The target is a PPOX class F420-dependent oxidoreductase from Kineococcus: MSAPSGARPPAAFTALGAERFVSLTTFRRDGGAVATPVWIARLGEDLVVTTPAGSGKLKRLRHDTRVLLSPCGRFGEVTPGAPVVEAVAEVLGHDRDHPEEAAAVRSKYGLEHRIVVPVEALVRRRRRESTERIVLRLRPRPLSG

The starting design is a 63-residue minibinder: MSEKAKKARKAIAQFPETVEFVLERVDEAEDELSPEDVKEIAKILYEALIELLKQIKKIFESQ

Here is the predicted structure of the unmutated complex.
């Protein structure tokens, strides 16, 4: 049987799954762009991201599901000339309800995940913030002209 | 080099960076953390180090 019809994900989209950090740009209602570094993993032809609940990106995604992606450093620094990939983000929900997606991120980040996630949860709990993590599923945005 | 060896080397290289990142986050929250919180963070780091050692062990046990 054939591959998915119409388009294979762009190579630049697929390659982002190998990056340690990716800058994820979401948009406010006024069109203003907000870029934040995220962990990202490949799951089949999709990319997945986990992010703390209460993140501003989740509020913005309720308004506009379009996103921009670029490789970046730990603090979001993007090298001039880095590729910018257009995608669509779907907010799936809590990571506990999406085990395949959560596992993709956990497996990619390995020991880093086993340290960072529980420490962040402890810190957020002490600051009376949500300790839940939310899964985003990213798919390439078709270029239809 | 085997896939397991490459993963272990990457984990070894990233471990100090990850600890450093986490300690910076902890320092930013220092006033909110109790001694029991610090003990829990130490346990998290200890358990992660044990897991790293298990990954290294699997490399030479697979020969």
């Amino acid at each position: 049987m054939s591959a998915p019809s119409g388009a294979r994900p762009p190579a630049a989209f697929t390659a982002l799954g190998a990056e340690r950090f990716v800058s994820l740009t979401t948009f406010r209602r006024d069109g203003g762009a907000v870029a934040t570094p995220v962990w990202i993993a490949r799951l089949g032809e999709d990319l997945v991201v986990t992010t703390p609940a209460g993140s501003g990106k989740l509020k913005r995604l309720r308004h506009d599901t379009r996103v921009l992606l670029s490789p970046c450093g730990r603090f979001g620094e993007v090298t001039p000339g880095a590729p910018v990939v257009e995608a669509v983000a779907e907010v799936l929900g809590h990571d506990r309800d999406h085990p395949e997606e959560a596992a993709a991120v956990r497996s990619k980040y390995g020991l880093e995940h086993r340290i960072v996630v529980p420490v962040e949860a402890l810190v957020r709990r002490r600051r009376r913030e949500s300790t839940e993590r939310i899964v985003l599923r990213l798919r390439p945005r078709p270029l239809s002209g | 080099m085997s896939e397991k060896a490459k993963k272990a080397r990457k984990a070894i290289a990233q471990f100090p960076e990850t600890v450093e990142f986490v300690l910076e986050r902890v320092d930013e929250a220092e006033d909110e953390l109790s001694p029991e919180d610090v003990k829990e963070i130490a346990k998290i780091l200890y358990e992660a180090l044990i897991e790293l050692l298990k990954q290294i062990k699997k490399i030479f046990e697979s020969q």

The site is mostly a helical stretch of the target, from Leu111 to Arg127. Its hydrophobic side chains, including Ile115, Val119 and Leu122, lie among charged ones, and nearby target loops contribute Arg20, Arg74 and Phe75. The binder meets this surface with two helices joined by a loop.

All structures and binding changes described here are computational predictions rather than observations. Each round mutates the incumbent, the best binder so far.

## Round 1: positions 18 and 45

Thr18 to Lys and Leu45 to Gly make the modelled interaction much weaker. Both original residues touch the target's Ile115, one from each helix, and the variant has no reliable pose. Adding charge here while removing a hydrophobic side chain probably spoils the packing.

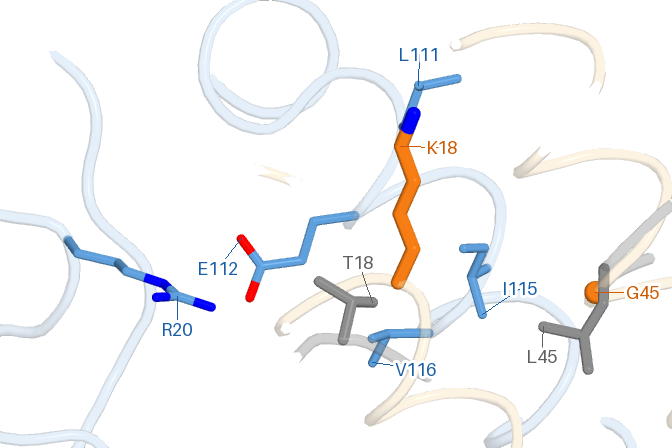
Thr18 to Lys and Leu45 to Gly overlaid on the earlier pose, with old side chains gray, new ones orange and target residues, including Glu112 and Ile115, blue. Here and below, any dashes link polar atoms that lie close in one sampled model; only those that persist from model to model count as bonds in the text.

## Round 2: positions 21 and 37

With Phe21 to Gln and Asp37 to Gly, the design comes out far behind in the prediction. The binder's Phe21 rests against target Arg74 and Val116, while Asp37 forms a salt bridge with target Arg126. Either loss could matter, but the variant's placement is uncertain.

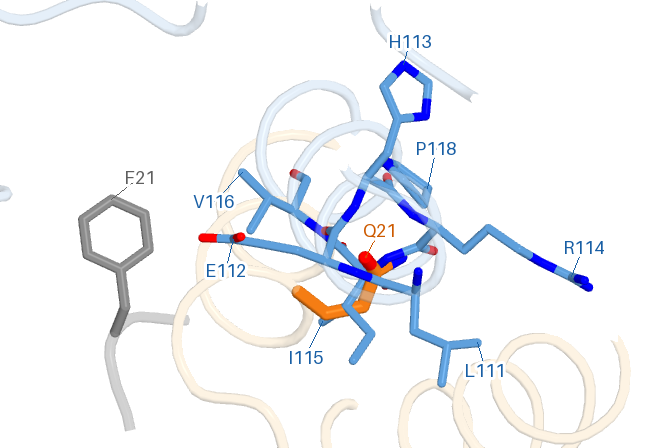
Phe21 to Gln overlaid on the earlier pose, with target Ile115 and Val116.

## Round 3: positions 32 and 48

Glu32 to Val and Ala48 to Asn make the modelled interaction much stronger. In the loop, Val32 keeps contact with target Arg127 and adds Arg126. On helix 2, Asn48 retains alanine's contact with target Ile115, reaches Leu111 and hydrogen-bonds to Arg114, a plausible job for a small amide.

Salt bridges also appear from binder Arg25 to target Glu120 and from binder Asp31 to target Arg127. Neither mutation can claim the credit alone, and both pass into the new incumbent.

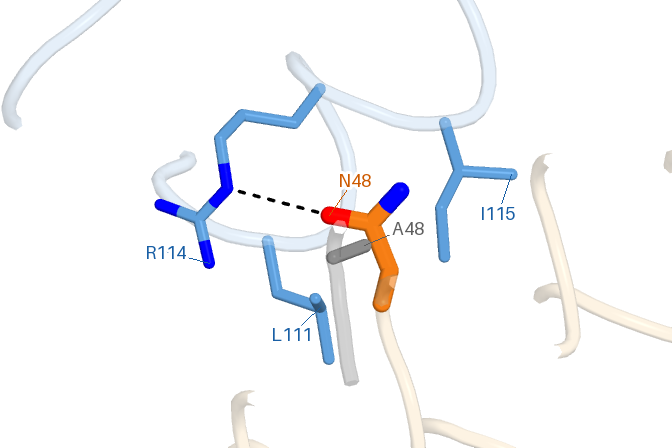
Ala48 to Asn beside target Leu111, Arg114 and Ile115.

## Round 4: positions 32 and 48

Val32 to Trp and Asn48 to Ser leave the design far behind in the prediction. Tryptophan touches the same target arginines as valine, but the Asp31 salt bridge disappears, as does Leu45's contact with target Ile115. Serine, perhaps too short, makes no hydrogen bond to target Arg114.

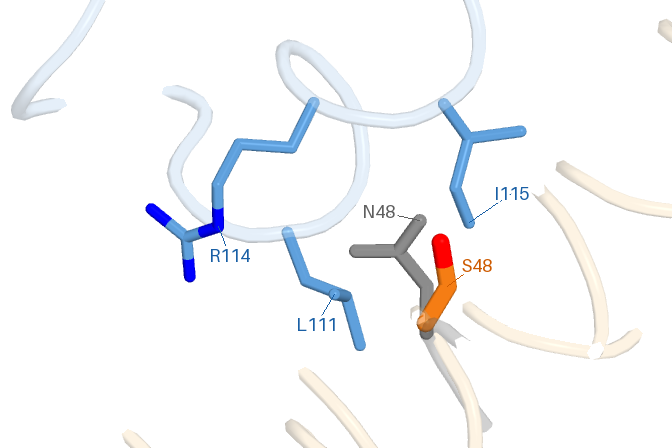
Asn48 to Ser beside target Leu111, Arg114 and Ile115.

## Round 5: positions 25 and 37

The modelled interaction weakens sharply with Arg25 to Tyr and Asp37 to Arg. These remove the binder's charged partners for target Glu120 and Arg126. No dependable pose emerges, though an arginine facing Arg126 would be expected to repel it.

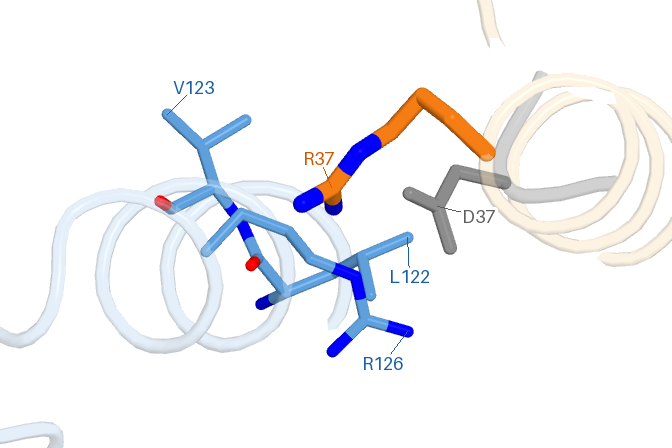
Asp37 to Arg overlaid on the earlier pose, near target Leu122 and Arg126.

## Round 6: positions 21 and 33

Phe21 to Trp with Leu33 to Tyr comes out far behind in the prediction. In the incumbent, Phe21 lies against target Arg74 and Val116, and the loop's Leu33 grazes target Val123 and Arg126. Larger rings may not fit, but the variant cannot be placed with confidence.

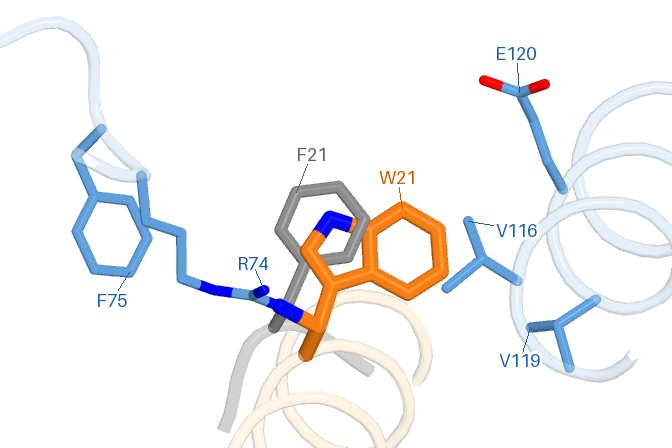
Phe21 to Trp among target Arg74, Phe75 and Val116.

## Round 7: positions 17 and 20

Glu17 to Gln and Glu20 to Arg leave the modelled interaction about the same. On helix 1, Gln17 still touches target Arg74 but loses the backbone hydrogen bond to it and the salt bridge to target Arg20. The binder's Arg25 loses its bridge too. The new arginine reaches target Phe75, where glutamate had no steady partner, which may compensate. The incumbent stays.

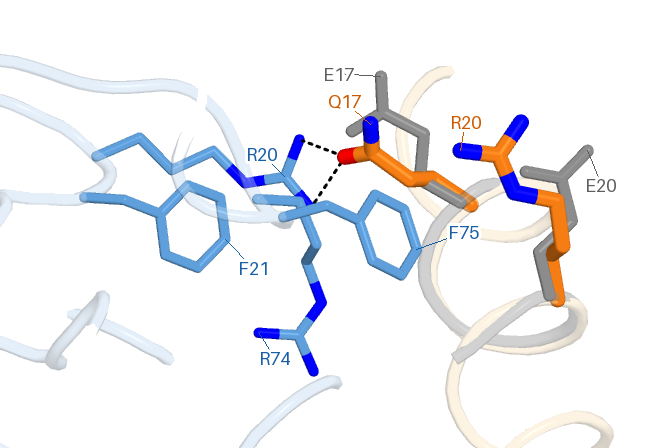
Glu17 to Gln and Glu20 to Arg near target Arg20, Arg74 and Phe75.

## Round 8: positions 31 and 48

After Asp31 to Val and Asn48 to Pro, the modelled interaction is far weaker. The new side chains cannot reproduce the polar bonds to target Arg127 and Arg114, and proline probably distorts helix 2. The pose is unresolved.

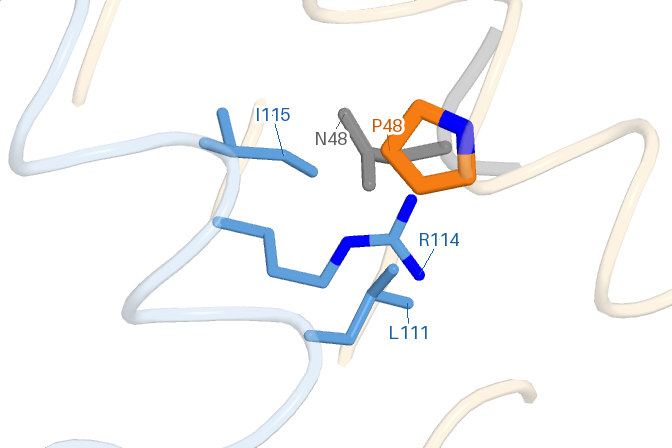
Asn48 to Pro beside target Leu111, Arg114 and Ile115.

## Round 9: positions 15 and 51

Phe15 to Tyr and Glu51 to Pro put the design far behind in the prediction. Phenylalanine nestles against target Leu111 and Ile115, whereas the more polar tyrosine only brushes Leu111. Proline gives up a faint contact with target Arg114 and may strain helix 2. Contacts with target Arg20 and Arg127 are lost elsewhere.

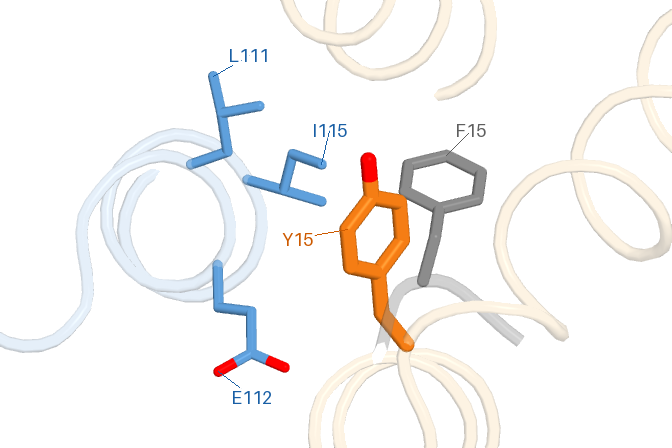
Phe15 to Tyr near target Leu111, Glu112 and Ile115.

## Round 10: positions 15 and 17

Phe15 to His and Glu17 to Asn greatly weaken the modelled interaction, leaving no trustworthy pose. Histidine is probably a poorer match for the target's oily Leu111 and Ile115, and neutral asparagine cannot form a salt bridge with target Arg20.

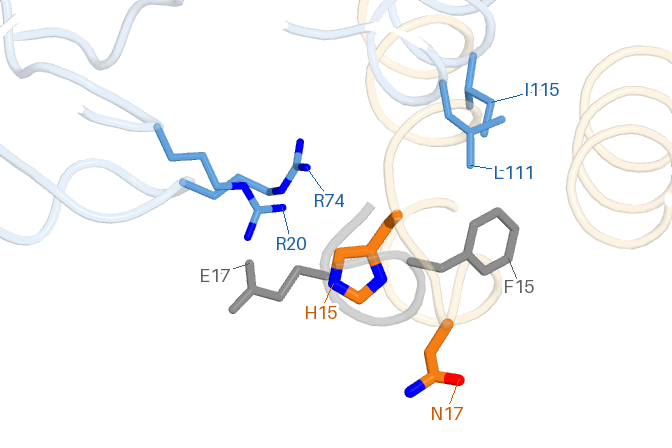
Phe15 to His and Glu17 to Asn overlaid on the earlier pose, near target Arg20, Arg74 and Ile115.

## Round 11: positions 17 and 37

The design falls far behind in the prediction with Glu17 to Gly and Asp37 to Ser. The original acids pair with target Arg20 and Arg126, in separate parts of the site. Removing both may explain why no clear pose is found.

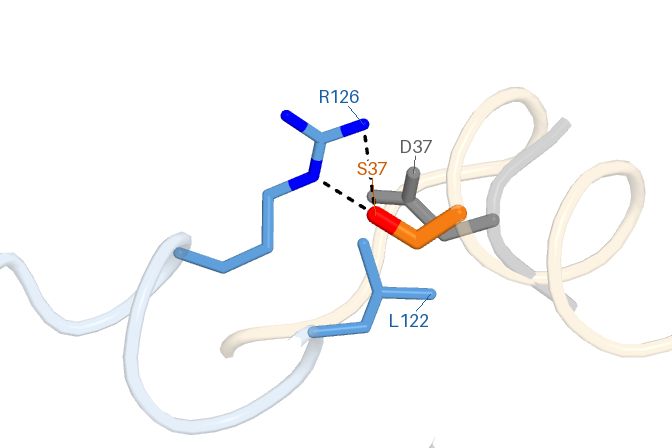
Asp37 to Ser beside target Leu122 and Arg126.

## Round 12: positions 14 and 25

Gln14 to Trp with Arg25 to Met comes out ahead in the prediction. Where Gln14 touches target Arg20, tryptophan instead covers target Leu111, Glu112 and Ile115. Further along helix 1, Met25 trades a salt bridge for packing against target Val119 and Glu120.

Burying more hydrophobic surface plausibly outweighs the losses, which include the Asp31 salt bridge and Phe15's contact with target Leu111. Both mutations join the incumbent.

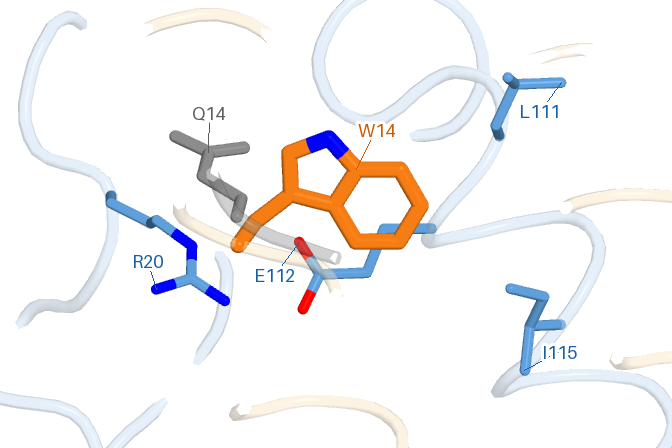
Gln14 to Trp with target Arg20, Leu111, Glu112 and Ile115.

## Round 13: positions 27 and 58

Asp27 to Lys and Lys58 to Asp finish roughly level in the prediction. Neither position steadily touches the target before or after, which likely explains why reversing their charges does so little. Neither mutation is kept.

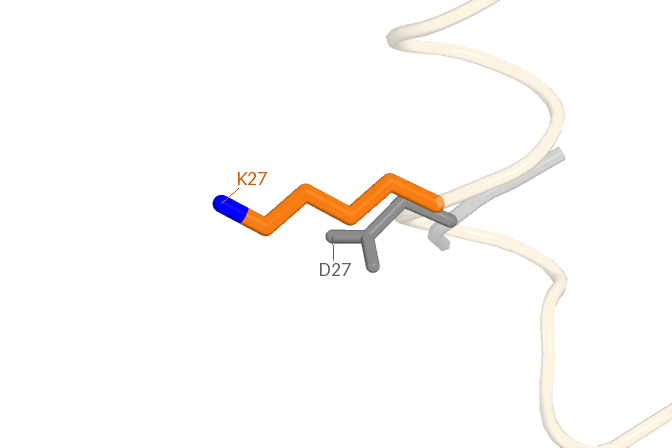
Asp27 to Lys, with no target residue close enough to draw.

## Round 14: positions 15 and 29

With Phe15 to Asn and Ala29 to Thr, the modelled interaction gets much weaker. The original helix 1 residues meet target Ile115 and Val123, respectively. Polar replacements probably suit these hydrophobic partners poorly, although there is no reliable pose to confirm it.

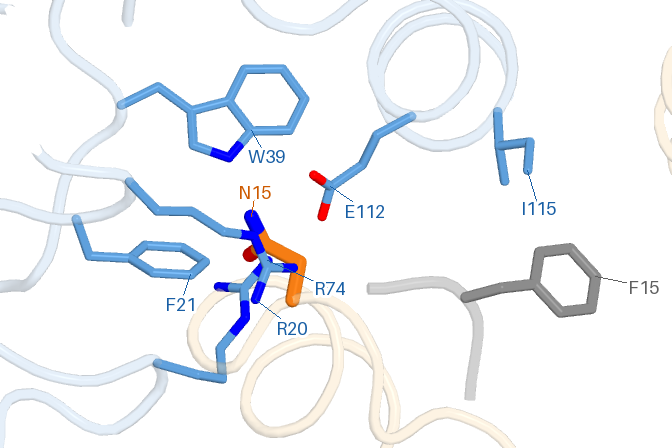
Phe15 to Asn overlaid on the earlier pose, with target Glu112 and Ile115.

## Round 15: positions 37 and 48

Asp37 to Trp and Asn48 to Glu land far behind in the prediction. Trp37 still touches target Leu122 and Arg126 but loses the salt bridge. Glu48 gains one with target Arg114, and contacts with target Phe75 and Leu111 appear elsewhere. Given those gains, the contacts do not readily explain the drop, though losing Asp37's charge may be costly.

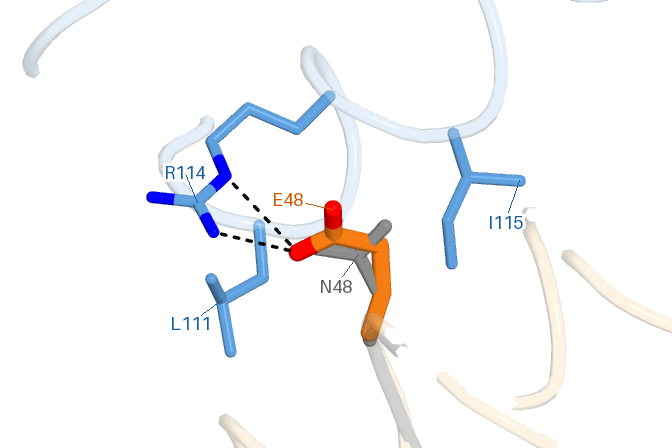
Asn48 to Glu beside target Leu111, Arg114 and Ile115.

## Round 16: positions 45 and 48

The modelled interaction is essentially unchanged by Leu45 to Met and Asn48 to Gln. Met45 only skims target Ile115, and Gln48 touches target Arg114 without asparagine's hydrogen bond. That bond therefore seems dispensable, at least in this pairing. The incumbent is retained.

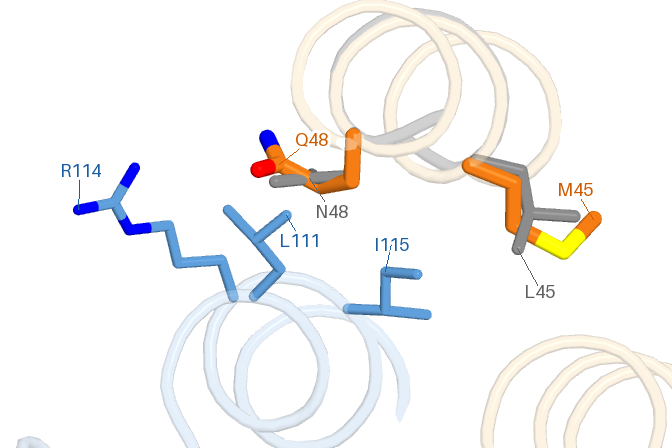
Leu45 to Met and Asn48 to Gln near target Arg114 and Ile115.

## Round 17: positions 17 and 29

Glu17 to Lys and Ala29 to Leu weaken the modelled interaction by a wide margin. Leucine keeps alanine's contact with target Val123. Lysine loses the bridge to target Arg20 and hardly reaches Arg74, consistent with charge repulsion. The binder's Trp14 also leaves its patch for target Arg20.

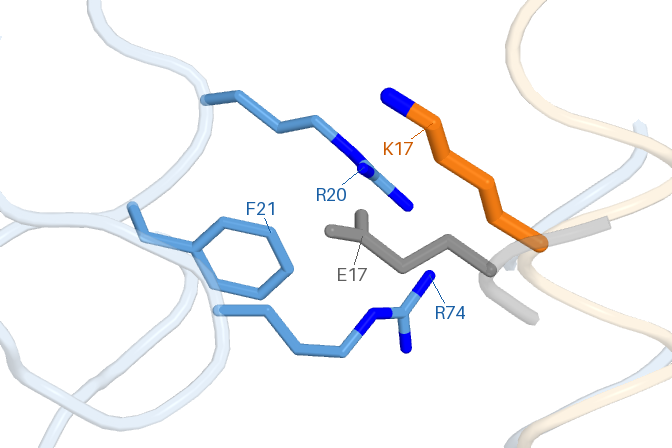
Glu17 to Lys near target Arg20, Phe21 and Arg74.

## Round 18: positions 21 and 41

Phe21 to Thr with Ile41 to His comes out far behind in the prediction. The incumbent's Phe21 covers target Arg74 and Val116, while Ile41 sits against target Val119 and Leu122. The variant has no convincing pose, probably because both helices lose hydrophobic packing.

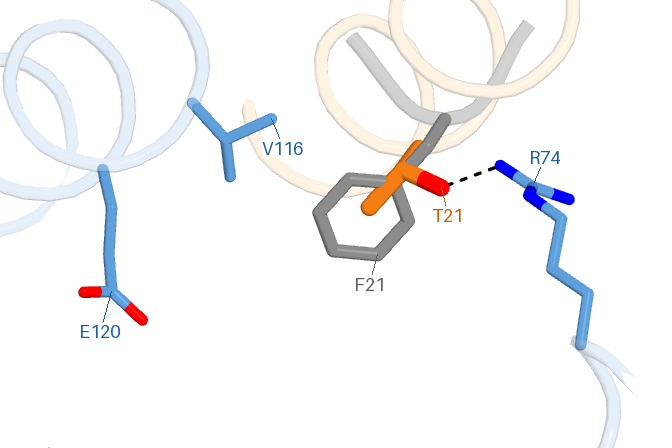
Phe21 to Thr near target Arg74, Val116 and Glu120.

## The resulting design

The best design combines Gln14 to Trp, Arg25 to Met, Glu32 to Val and Ala48 to Asn. It comes out far ahead of the start in the prediction, with a confidently modelled interface.

Its sequence is: MSEKAKKARKAIAWFPETVEFVLEMVDEAEDVLSPEDVKEIAKILYENLIELLKQIKKIFESQ

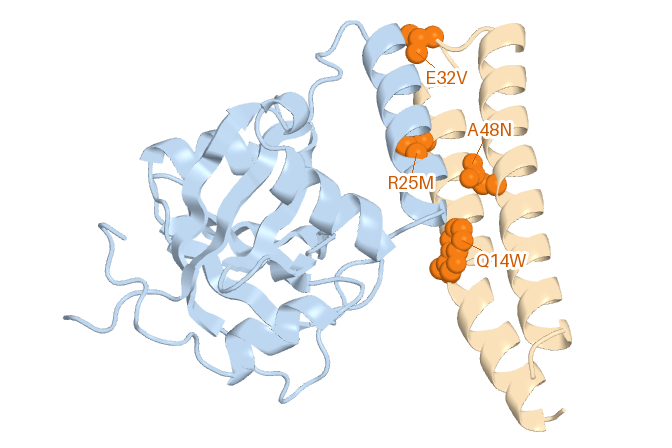
The final complex, with the target pale blue, the binder pale orange and the mutated side chains as orange spheres.

## What this target wants

The predictions favor a hydrophobic face along the target's Leu111, Ile115, Val116, Val119 and Leu122. The binder supplies it with aromatic rings at 14, 15 and 21, supported by Met25, Ile41, Ile44 and Leu45. At the edges, they favor acids at binder positions 17 and 37, facing target Arg20 and Arg126, although Gln17 is tolerated alongside an arginine at binder position 20. They also favor a compact Val32 in the loop and an amide at 48, beside target Arg114.

They argue against positive charge at 17 or 37, replacing the binder's Phe15, Phe21 or Asp37, and putting glycine or proline in the helices. Because every mutation is tested with a partner, these preferences for single positions remain inferences.